The target is bacteriohemerythrin, with the sequence: MSGFDNPVPWVMIVILITIPYIHKKLTDRQFLSWNDDLSVGIEDIDHDHKRLINLINNLQTAVLYPAGESYERQALKDLIDYTVYHFDREEELMQKYDYPDFDAHQQTHKNMIEKVNNYVDRYESDSEEAIGELLKFLKIWLIKHIAGTDQEYSDHIKQKMAAE

The starting nanobody, numbered sequentially along its chain, is: QVQLVESGGGLVQPGGSLRLSCAASRSLRRFVEVGWYRQAPGKERESVASHELFFSPKYADSVKGRFTISRDNAKNTVYLQMNSLKPEDTAVYYCTTRAPQSSDLSWGQGTQVTVSS

A model of the two together, with the target as the first chain:
Amino acid sequence: MSGFDNPVPWVMIVILITIPYIHKKLTDRQFLSWNDDLSVGIEDIDHDHKRLINLINNLQTAVLYPAGESYERQALKDLIDYTVYHFDREEELMQKYDYPDFDAHQQTHKNMIEKVNNYVDRYESDSEEAIGELLKFLKIWLIKHIAGTDQEYSDHIKQKMAAE
Amino acid sequence: QVQLVESGGGLVQPGGSLRLSCAASRSLRRFVEVGWYRQAPGKERESVASHELFFSPKYADSVKGRFTISRDNAKNTVYLQMNSLKPEDTAVYYCTTRAPQSSDLSWGQGTQVTVSS
């Protein structure tokens, strides 16, 4: 009967149950998720945004669960490659439909590229912090870009597409 | 399609220097790799230098320390600075770029470099 009256075993059980739950919750917060509120209503652009989220998550996985330097480096190269591809597609679309604020939007792309270059320079110089800082920057930047600047041009583009 | 036009080739004495230029018809910021290849008579084309966007340049062992790849995005131009030239550097030099999401290289027409006394 005294075993049930001792709070120490019960407290230890609660601690052991909550540790894996807290760990999973904290780890999951490091990954991005798509949700339909992020849609800009242009199918090719929404596809690119979903792909970018997946590539950022792949890099996050490589950092959290190292499988060798070459895997992490390749994940970074794949993300950079697709980012350039996506910016080209957005800029071509904005130019095709004469988006009035194209120059300002293109400048946000150039600024992001410059920041990525600075982080990659540090990564190439064996900074252990550079890749984690880059991931934090990319997650914040991508969501702000999708939810803000890409929404601004999408109404213009959709209107011009419908008039064709 | 990007068009690449090389210039700056010519005849030079051993130990001399040349700077090759490659003008691109589209913004260089749209490419994830730039590079230089060379082909000597009777030999296969070989990579001399490559520069993947944001990463450090890579060089063939035979030119490391003597050649430097660079780019000027404002002028849409890729350069190859070639110092301490040797007769074995004699070849046609080709500028290359690679677009994102592509495994294929775009090639220039080539420029002749001849290192001879």
């Amino acid at each position: 009967m005294s075993g049930f009256d001792n709070p120490v075993p019960w407290v230890m059980i609660v601690i052991l149950i909550t540790i894996p739950y807290i760990h999973k919750k904290l780890t999951d917060r490091q990954f991005l998720s798509w949700n339909d509120d992020l849609s800009v209503g242009i199918e090719d652009i929404d596809h690119d945004h979903k792909r970018l989220i997946n590539l950022i998550n792949n890099l996050q996985t490589a950092v959290l669960y190292p499988a060798g330097e070459s895997y992490e480096r390749q994940a970074l190269k794949d993300l950079i490659d697709y980012t350039v591809y996506h910016f080209d597609r957005e800029e071509e679309l904005m130019q095709k439909y004469d988006y009035p604020d194209f120059d300002a939007h293109q400048q946000t792309h150039k600024n992001m590229i410059e920041k990525v270059n600075n982080y990659v320079d540090r990564y190439e110089s064996d900074s252990e912090e550079a890749i984690g800082e880059l991931l934090k920057f990319l997650k914040i930047w991508l969501i702000k870009h999708i939810a803000g600047t890409d929404q601004e041009y999408s109404d213009h583009i959709k209107q011009k597409m419908a008039a064709e | 399609q990007v068009q690449l036009v090389e210039s700056g080739g010519g005849l030079v004495q051993p130990g001399g220097s040349l700077r090759l230029s490659c003008a691109a018809s589209r913004s260089l910021r749209r490419f994830v790799e730039v590079g230089w290849y060379r082909q000597a008579p009777g030999k296969e084309r070989e990579s001399v230098a490559s520069h993947e966007l944001f990463f450090s340049p890579k060089y063939a062992d035979s030119v490391k320390g003597r050649f430097t790849i660079s780019r000027d995005n404002a002028k849409n131009t890729v350069y190859l600075q070639m110092n301490s030239l040797k007769p074995e550097d004699t070849a046609v030099y080709y500028c290359t770029t690679r677009a994102p999401q592509s495994s294929d290289l775009s090639w220039g027409q080539g420029t002749q470099v001849t290192v001879s006394s």

Nothing here was measured in an experiment: all structures and effects on binding are computational predictions.

## Trial 1: R30K+S56R

The binder's Arg30, in CDR1, rests against the target's Asp88 and forms salt bridges with Asp88 and Glu91. Ser56, in CDR2, only grazes the target's Glu124. With lysine at 30 and arginine at 56, the design ranks higher and becomes the best design so far.

Lys30 keeps its contacts with Asp88 but not Glu91. Arg56 lies along Glu124, hydrogen bonds to it through its own backbone, and also hydrogen bonds to the target's Ser125. Nearby in CDR1, Arg29 comes to rest on the target's Lys110. The extra contacts may help, but two changes arrive together, so neither can take the credit.

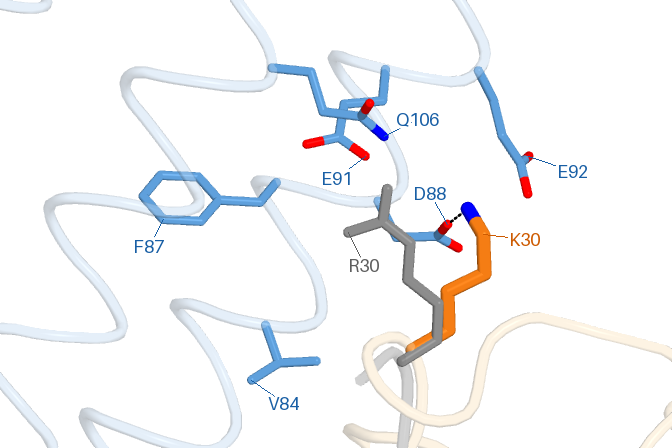
R30K near the target's Asp88 and Glu91, with the old side chain in gray, the new one in orange and target residues in blue. In every panel, a dashed line is a polar contact in that particular model; the description keeps to bonds found in a majority of the models.

## Trial 2: F55T

The ring of Phe55, in CDR2, sits among the target's Arg73, Leu76, Lys77, Ile80, Val120 and Glu124. Swapping it for threonine makes the design rank far lower.

The complex can no longer be modelled with confidence, so there are no new contacts to inspect. A small, polar side chain probably cannot cover this broad patch of hydrophobic residues and the carbon stems of charged ones.

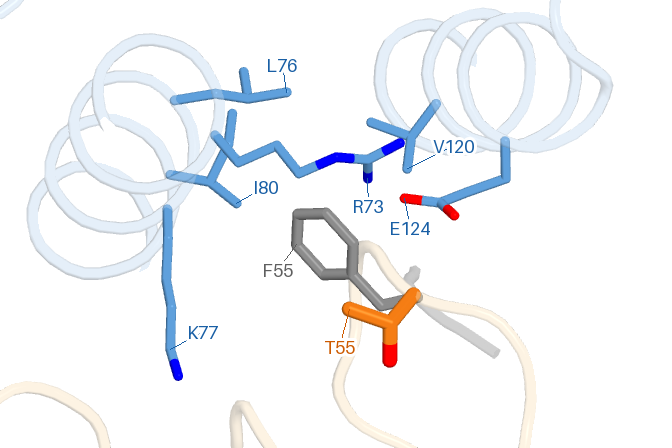
F55T with the target's Arg73, Leu76, Lys77, Ile80, Val120 and Glu124.

## Trial 3: K30L

Here leucine replaces the binder's Lys30, which touches the target's Asp88 and pairs with its charge. Predicted affinity is much lower.

Leu30 still touches Asp88, but the salt bridge is gone. This part of the target is acidic, and a hydrocarbon side chain offers a carboxylate nothing in exchange for the water it displaces. The positive charge seems to be what counts.

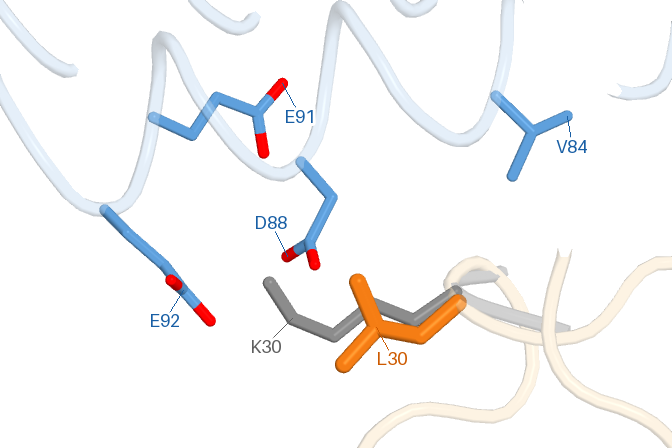
K30L beside the target's Asp88, Glu91 and Glu92.

## Trial 4: K30R+Q101R

Lys30, the partner of the target's Asp88, returns to arginine, and Gln101 in CDR3 becomes arginine too. That glutamine hydrogen bonds to the target's Asp81 through both backbone and side chain while lying against Tyr82 and Tyr85. The result is expected to be a much weaker binder.

Arg30 forms salt bridges with the target's Asp88 and Glu92. Arg101 keeps the backbone bond and the tyrosine contacts, but its side chain does not bond to Asp81. That loss is a plausible cause, though the trial cannot separate the two changes.

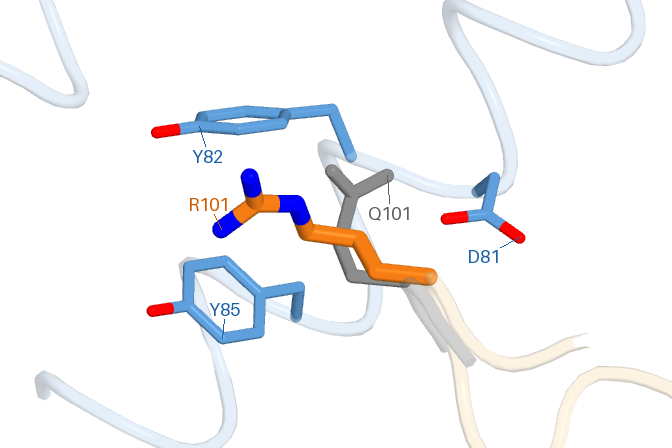
Q101R with the target's Asp81, Tyr82 and Tyr85.

## Trial 5: F54V

Phe54, in CDR2, covers the target's Ile80, Ile113, Val116, Asn117 and Val120. With the smaller valine in its place, predicted affinity is higher, and the change is carried forward.

Val54 touches the same residues except Ile113, which the binder's Leu53 now covers. Arg56 gains a hydrogen bond to the backbone of the target's Asp121, and Arg29 reaches the target's Gln106, while Phe55 lets go of Ile80. A compact hydrophobic side chain may let the whole loop settle more comfortably against the target's helices.

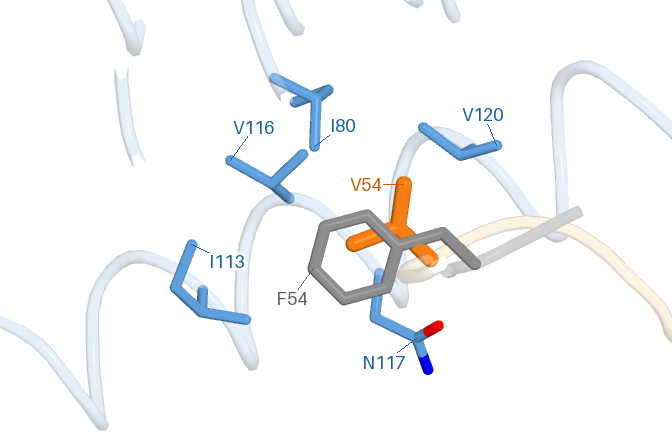
F54V among the target's Ile80, Ile113, Val116, Asn117 and Val120.

## Trial 6: L53F

Next door in CDR2, Leu53 leans on the target's Ile113. Enlarging it to phenylalanine yields a design that ranks lower.

Phe53 keeps Ile113 and adds the target's Val84, but the binder's Val54 loses touch with Val116. The ring may be gaining its own contact at the expense of its neighbor's fit.

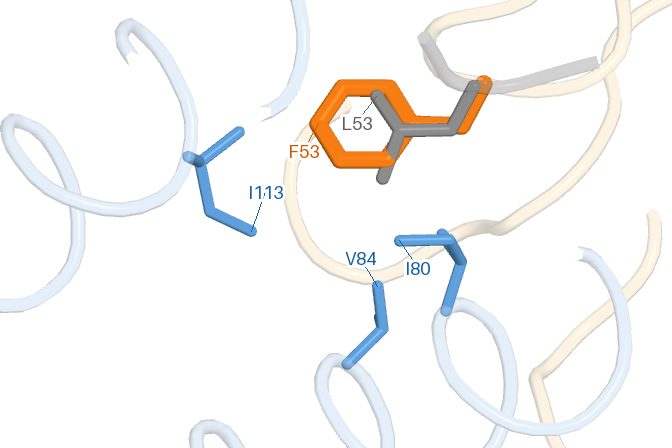
L53F with the target's Ile80, Val84 and Ile113.

## Trial 7: Q101K

This time the binder's Gln101 changes alone, to lysine, at the spot where it bonds to the target's Asp81 and touches Tyr82 and Tyr85. The design ranks far below the best design so far.

Like arginine, lysine retains the backbone bond and the tyrosine contacts but loses the side-chain hydrogen bond. No salt bridge with Asp81 appears in its place. The likely lesson is that opposite charges need the right geometry, and glutamine's shorter, neutral side chain fits this spot better.

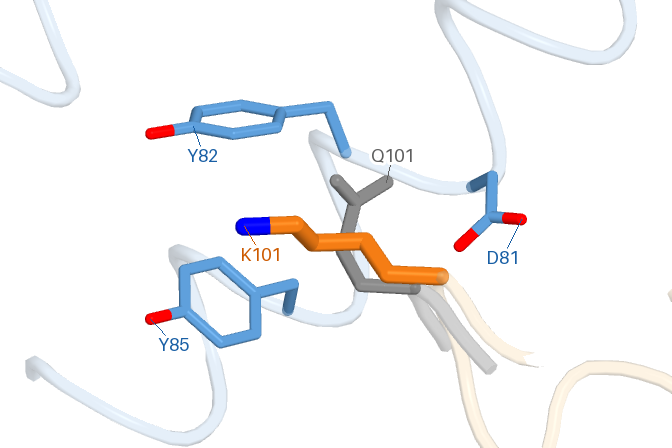
Q101K with the target's Asp81, Tyr82 and Tyr85.

## Trial 8: P100L

Pro100, in CDR3, nestles against the target's Asp81, Val84 and Tyr85. A leucine here is expected to make a far weaker binder.

No reliable binding arrangement emerges. Leucine is hydrophobic too, but it is larger and lacks the ring that restrains proline's backbone. Either difference could disturb the loop that presents Gln101.

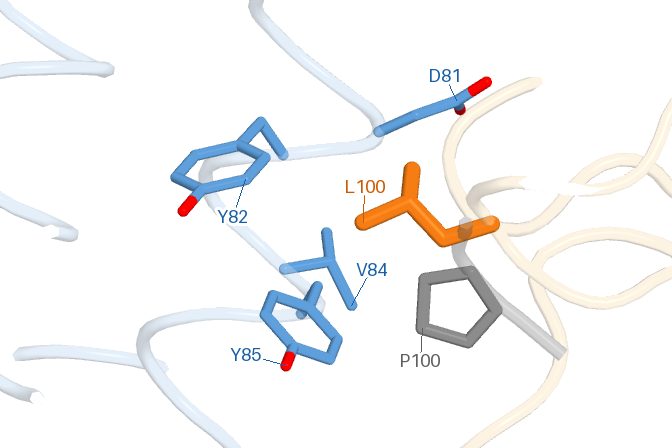
P100L with the target's Asp81, Tyr82, Val84 and Tyr85.

## Trial 9: R29D

In CDR1, Arg29 forms a salt bridge with the target's Glu91 and touches Gln106 and Lys110, which puts two positive charges close together. Reversing its charge with aspartate gives a design that ranks higher. It becomes the best design so far.

Asp29 only brushes the target's Val84 and Lys110, while the binder's Lys30 picks up the salt bridge with Glu91. The gain probably comes from removing the repulsion with Lys110 while still giving Glu91 a partner. A residue can improve a design even as it touches less.

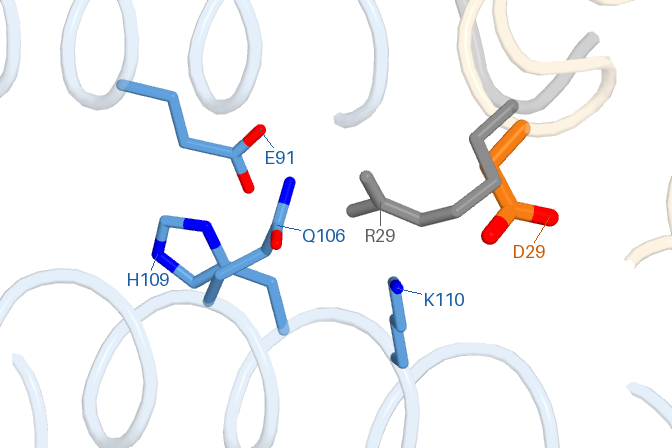
R29D near the target's Glu91, Gln106, His109 and Lys110.

## Trial 10: Q101G

Glycine removes the side chain of Gln101, which bonds to the target's Asp81 and lies against Tyr82 and Tyr85. Predicted affinity is far lower.

The binder's placement on the target becomes uncertain. Lysine and arginine at least kept the tyrosine contacts. Glycine has no side chain to offer, and its flexibility may also loosen CDR3.

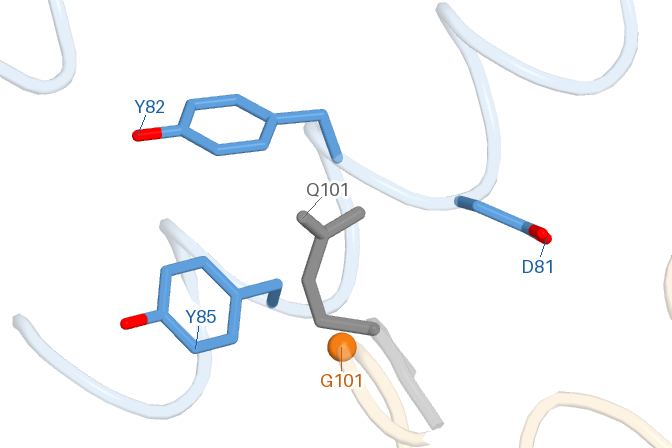
Q101G with the target's Asp81, Tyr82 and Tyr85.

## Trial 11: P100N

Asparagine is tried in place of the binder's Pro100, against the target's Asp81, Val84 and Tyr85. This design ranks much lower.

Again, the prediction gives no trustworthy complex. Since a polar and a hydrophobic replacement both fare badly, proline's compact shape and constrained backbone are probably what suit this position.

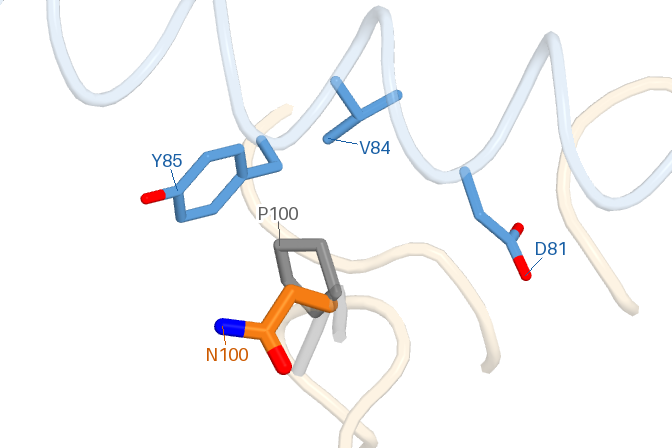
P100N with the target's Asp81, Val84 and Tyr85.

## Trial 12: R56Y

The binder's Arg56 now has a salt bridge to the target's Asp121 and a hydrogen bond to that residue's backbone, along with its contacts to Glu124 and Ser125. With tyrosine there, a much weaker binder is expected.

Tyr56 holds on to Glu124 and Ser125 but loses Asp121, and the binder's Val54 comes away from the target's Val116. The lost contacts alone need not explain so large a drop. A bulky, rigid ring may also unsettle the way CDR2 sits.

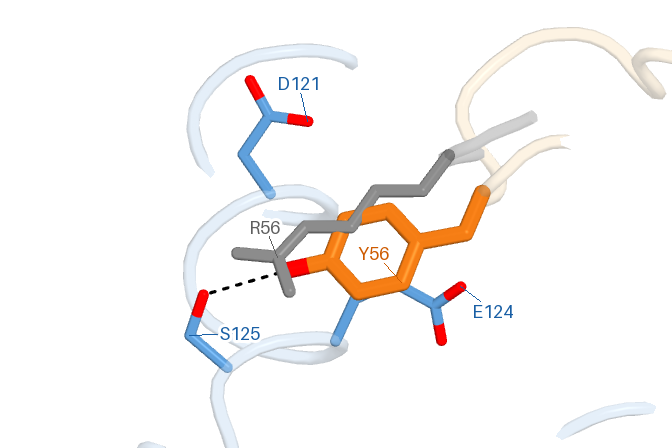
R56Y with the target's Asp121, Glu124 and Ser125.

## Trial 13: E52D

Glu52, in CDR2, forms a salt bridge with the target's Lys77. Aspartate has the same charge on a side chain one carbon shorter. The predicted affinity turns out far lower.

The salt bridge survives, and the only contact lost is between the binder's Val54 and the target's Val116. The shorter reach might tug the loop out of position, but the contacts do not really explain the size of the effect.

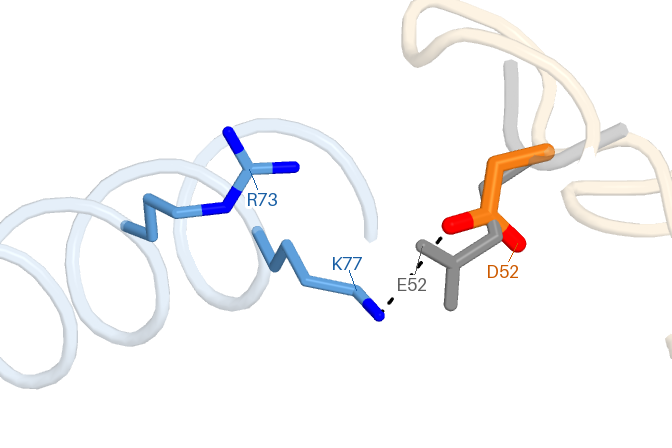
E52D near the target's Arg73 and Lys77.

## Trial 14: R56S

Arg56, which engages the target's Asp121, Glu124 and Ser125, goes back to the original serine. The design ranks about the same, and the best design so far keeps its arginine.

Ser56 hydrogen bonds to Glu124 through both backbone and side chain, without reaching Asp121 or Ser125. Arginine's extra contacts therefore seem to add little overall. This suggests that tyrosine's trouble is its shape more than its lack of charge, and it cautions against crediting S56R for the gain in trial 1.

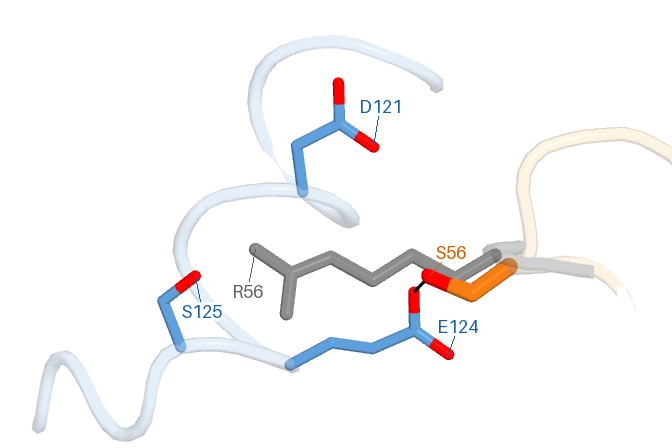
R56S with the target's Asp121, Glu124 and Ser125.

## Trial 15: R56E

Glutamate now replaces the binder's Arg56 beside the target's Asp121, Glu124 and Ser125. The design is expected to be a weaker binder.

Glu56 still touches Glu124 and keeps the backbone hydrogen bond, but it brings a negative charge close to another. Because neutral serine does about as well as arginine, this repulsion is a likelier cause than the missing salt bridge.

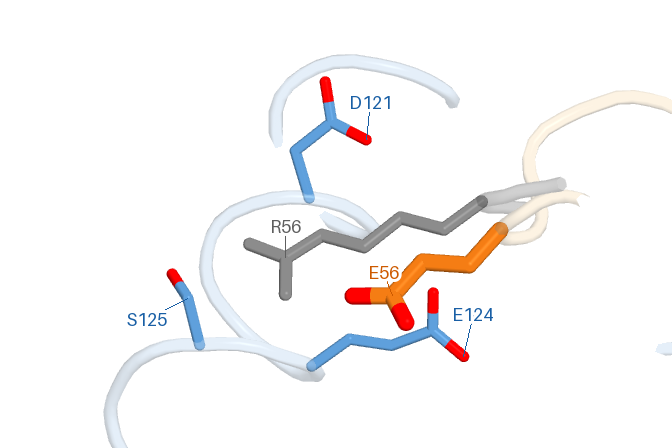
R56E with the target's Asp121, Glu124 and Ser125.

## Trial 16: F55L

In the best design so far, Phe55 contacts the target's Leu76, Lys77, Val120 and Glu124. Leucine keeps the position hydrophobic but removes the ring. The design ranks far lower.

The binder shifts on the target, leaving Leu55 against Arg73. The binder's Lys30, Leu53 and Val54 lose their packing against Asp88, Ile113 and Ile80, respectively. New contacts, including a hydrogen bond from the binder's His51 to the target's Glu124, apparently do not compensate. Together with the threonine result, this suggests that the broad ring helps hold the binder in position.

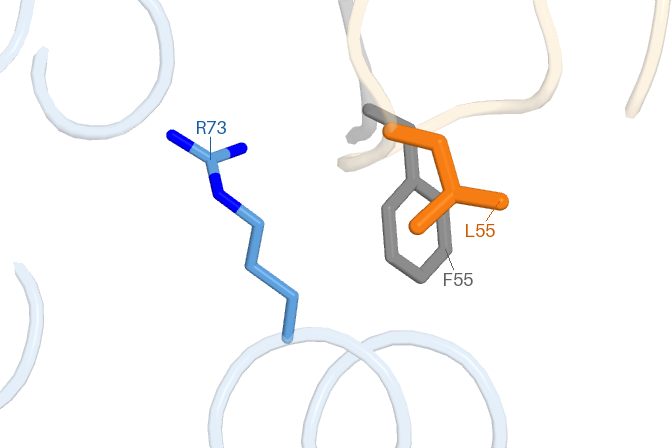
F55L near the target's Arg73, with the old binder laid onto the new pose.

## What this target wants from a binder

The best design overall comes from trial 9 and carries R29D+R30K+F54V+S56R. It ranks far higher than the starting nanobody, and its interface is predicted with confidence.

Its sequence is: QVQLVESGGGLVQPGGSLRLSCAASRSLDKFVEVGWYRQAPGKERESVASHELVFRPKYADSVKGRFTISRDNAKNTVYLQMNSLKPEDTAVYYCTTRAPQSSDLSWGQGTQVTVSS

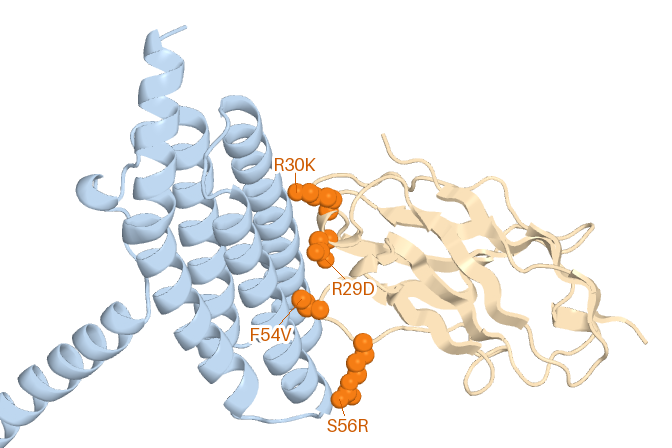
The final complex, with the target in pale blue, the binder in pale orange and the side chains that differ from the start as orange spheres.

The predictions favor a well-fitted hydrophobic center in CDR2. That means an aromatic Phe55 over the target's Leu76, Lys77 and Val120, a compact Val54 against Ile80, Val116, Asn117 and Val120, and Leu53 on Ile113. Shrinking position 55 or enlarging position 53 is disfavored.

In CDR3, they favor Pro100 and Gln101 against the target's Asp81, Tyr82, Val84 and Tyr85, with the glutamine side chain bonding to Asp81. Every replacement tried at these positions ranks far lower. The binder's Val32 also contacts Asp81 and Val84, but is untested.

Around this center, the predictions favor charges matched to their neighbors: a positive side chain at binder position 30 for the target's Asp88 and Glu91, aspartate over arginine at 29 near Lys110, and glutamate over the shorter aspartate at 52 for Lys77. Position 56 accepts arginine or serine beside Glu124, while an acid or a bulky ring there is expected to weaken binding.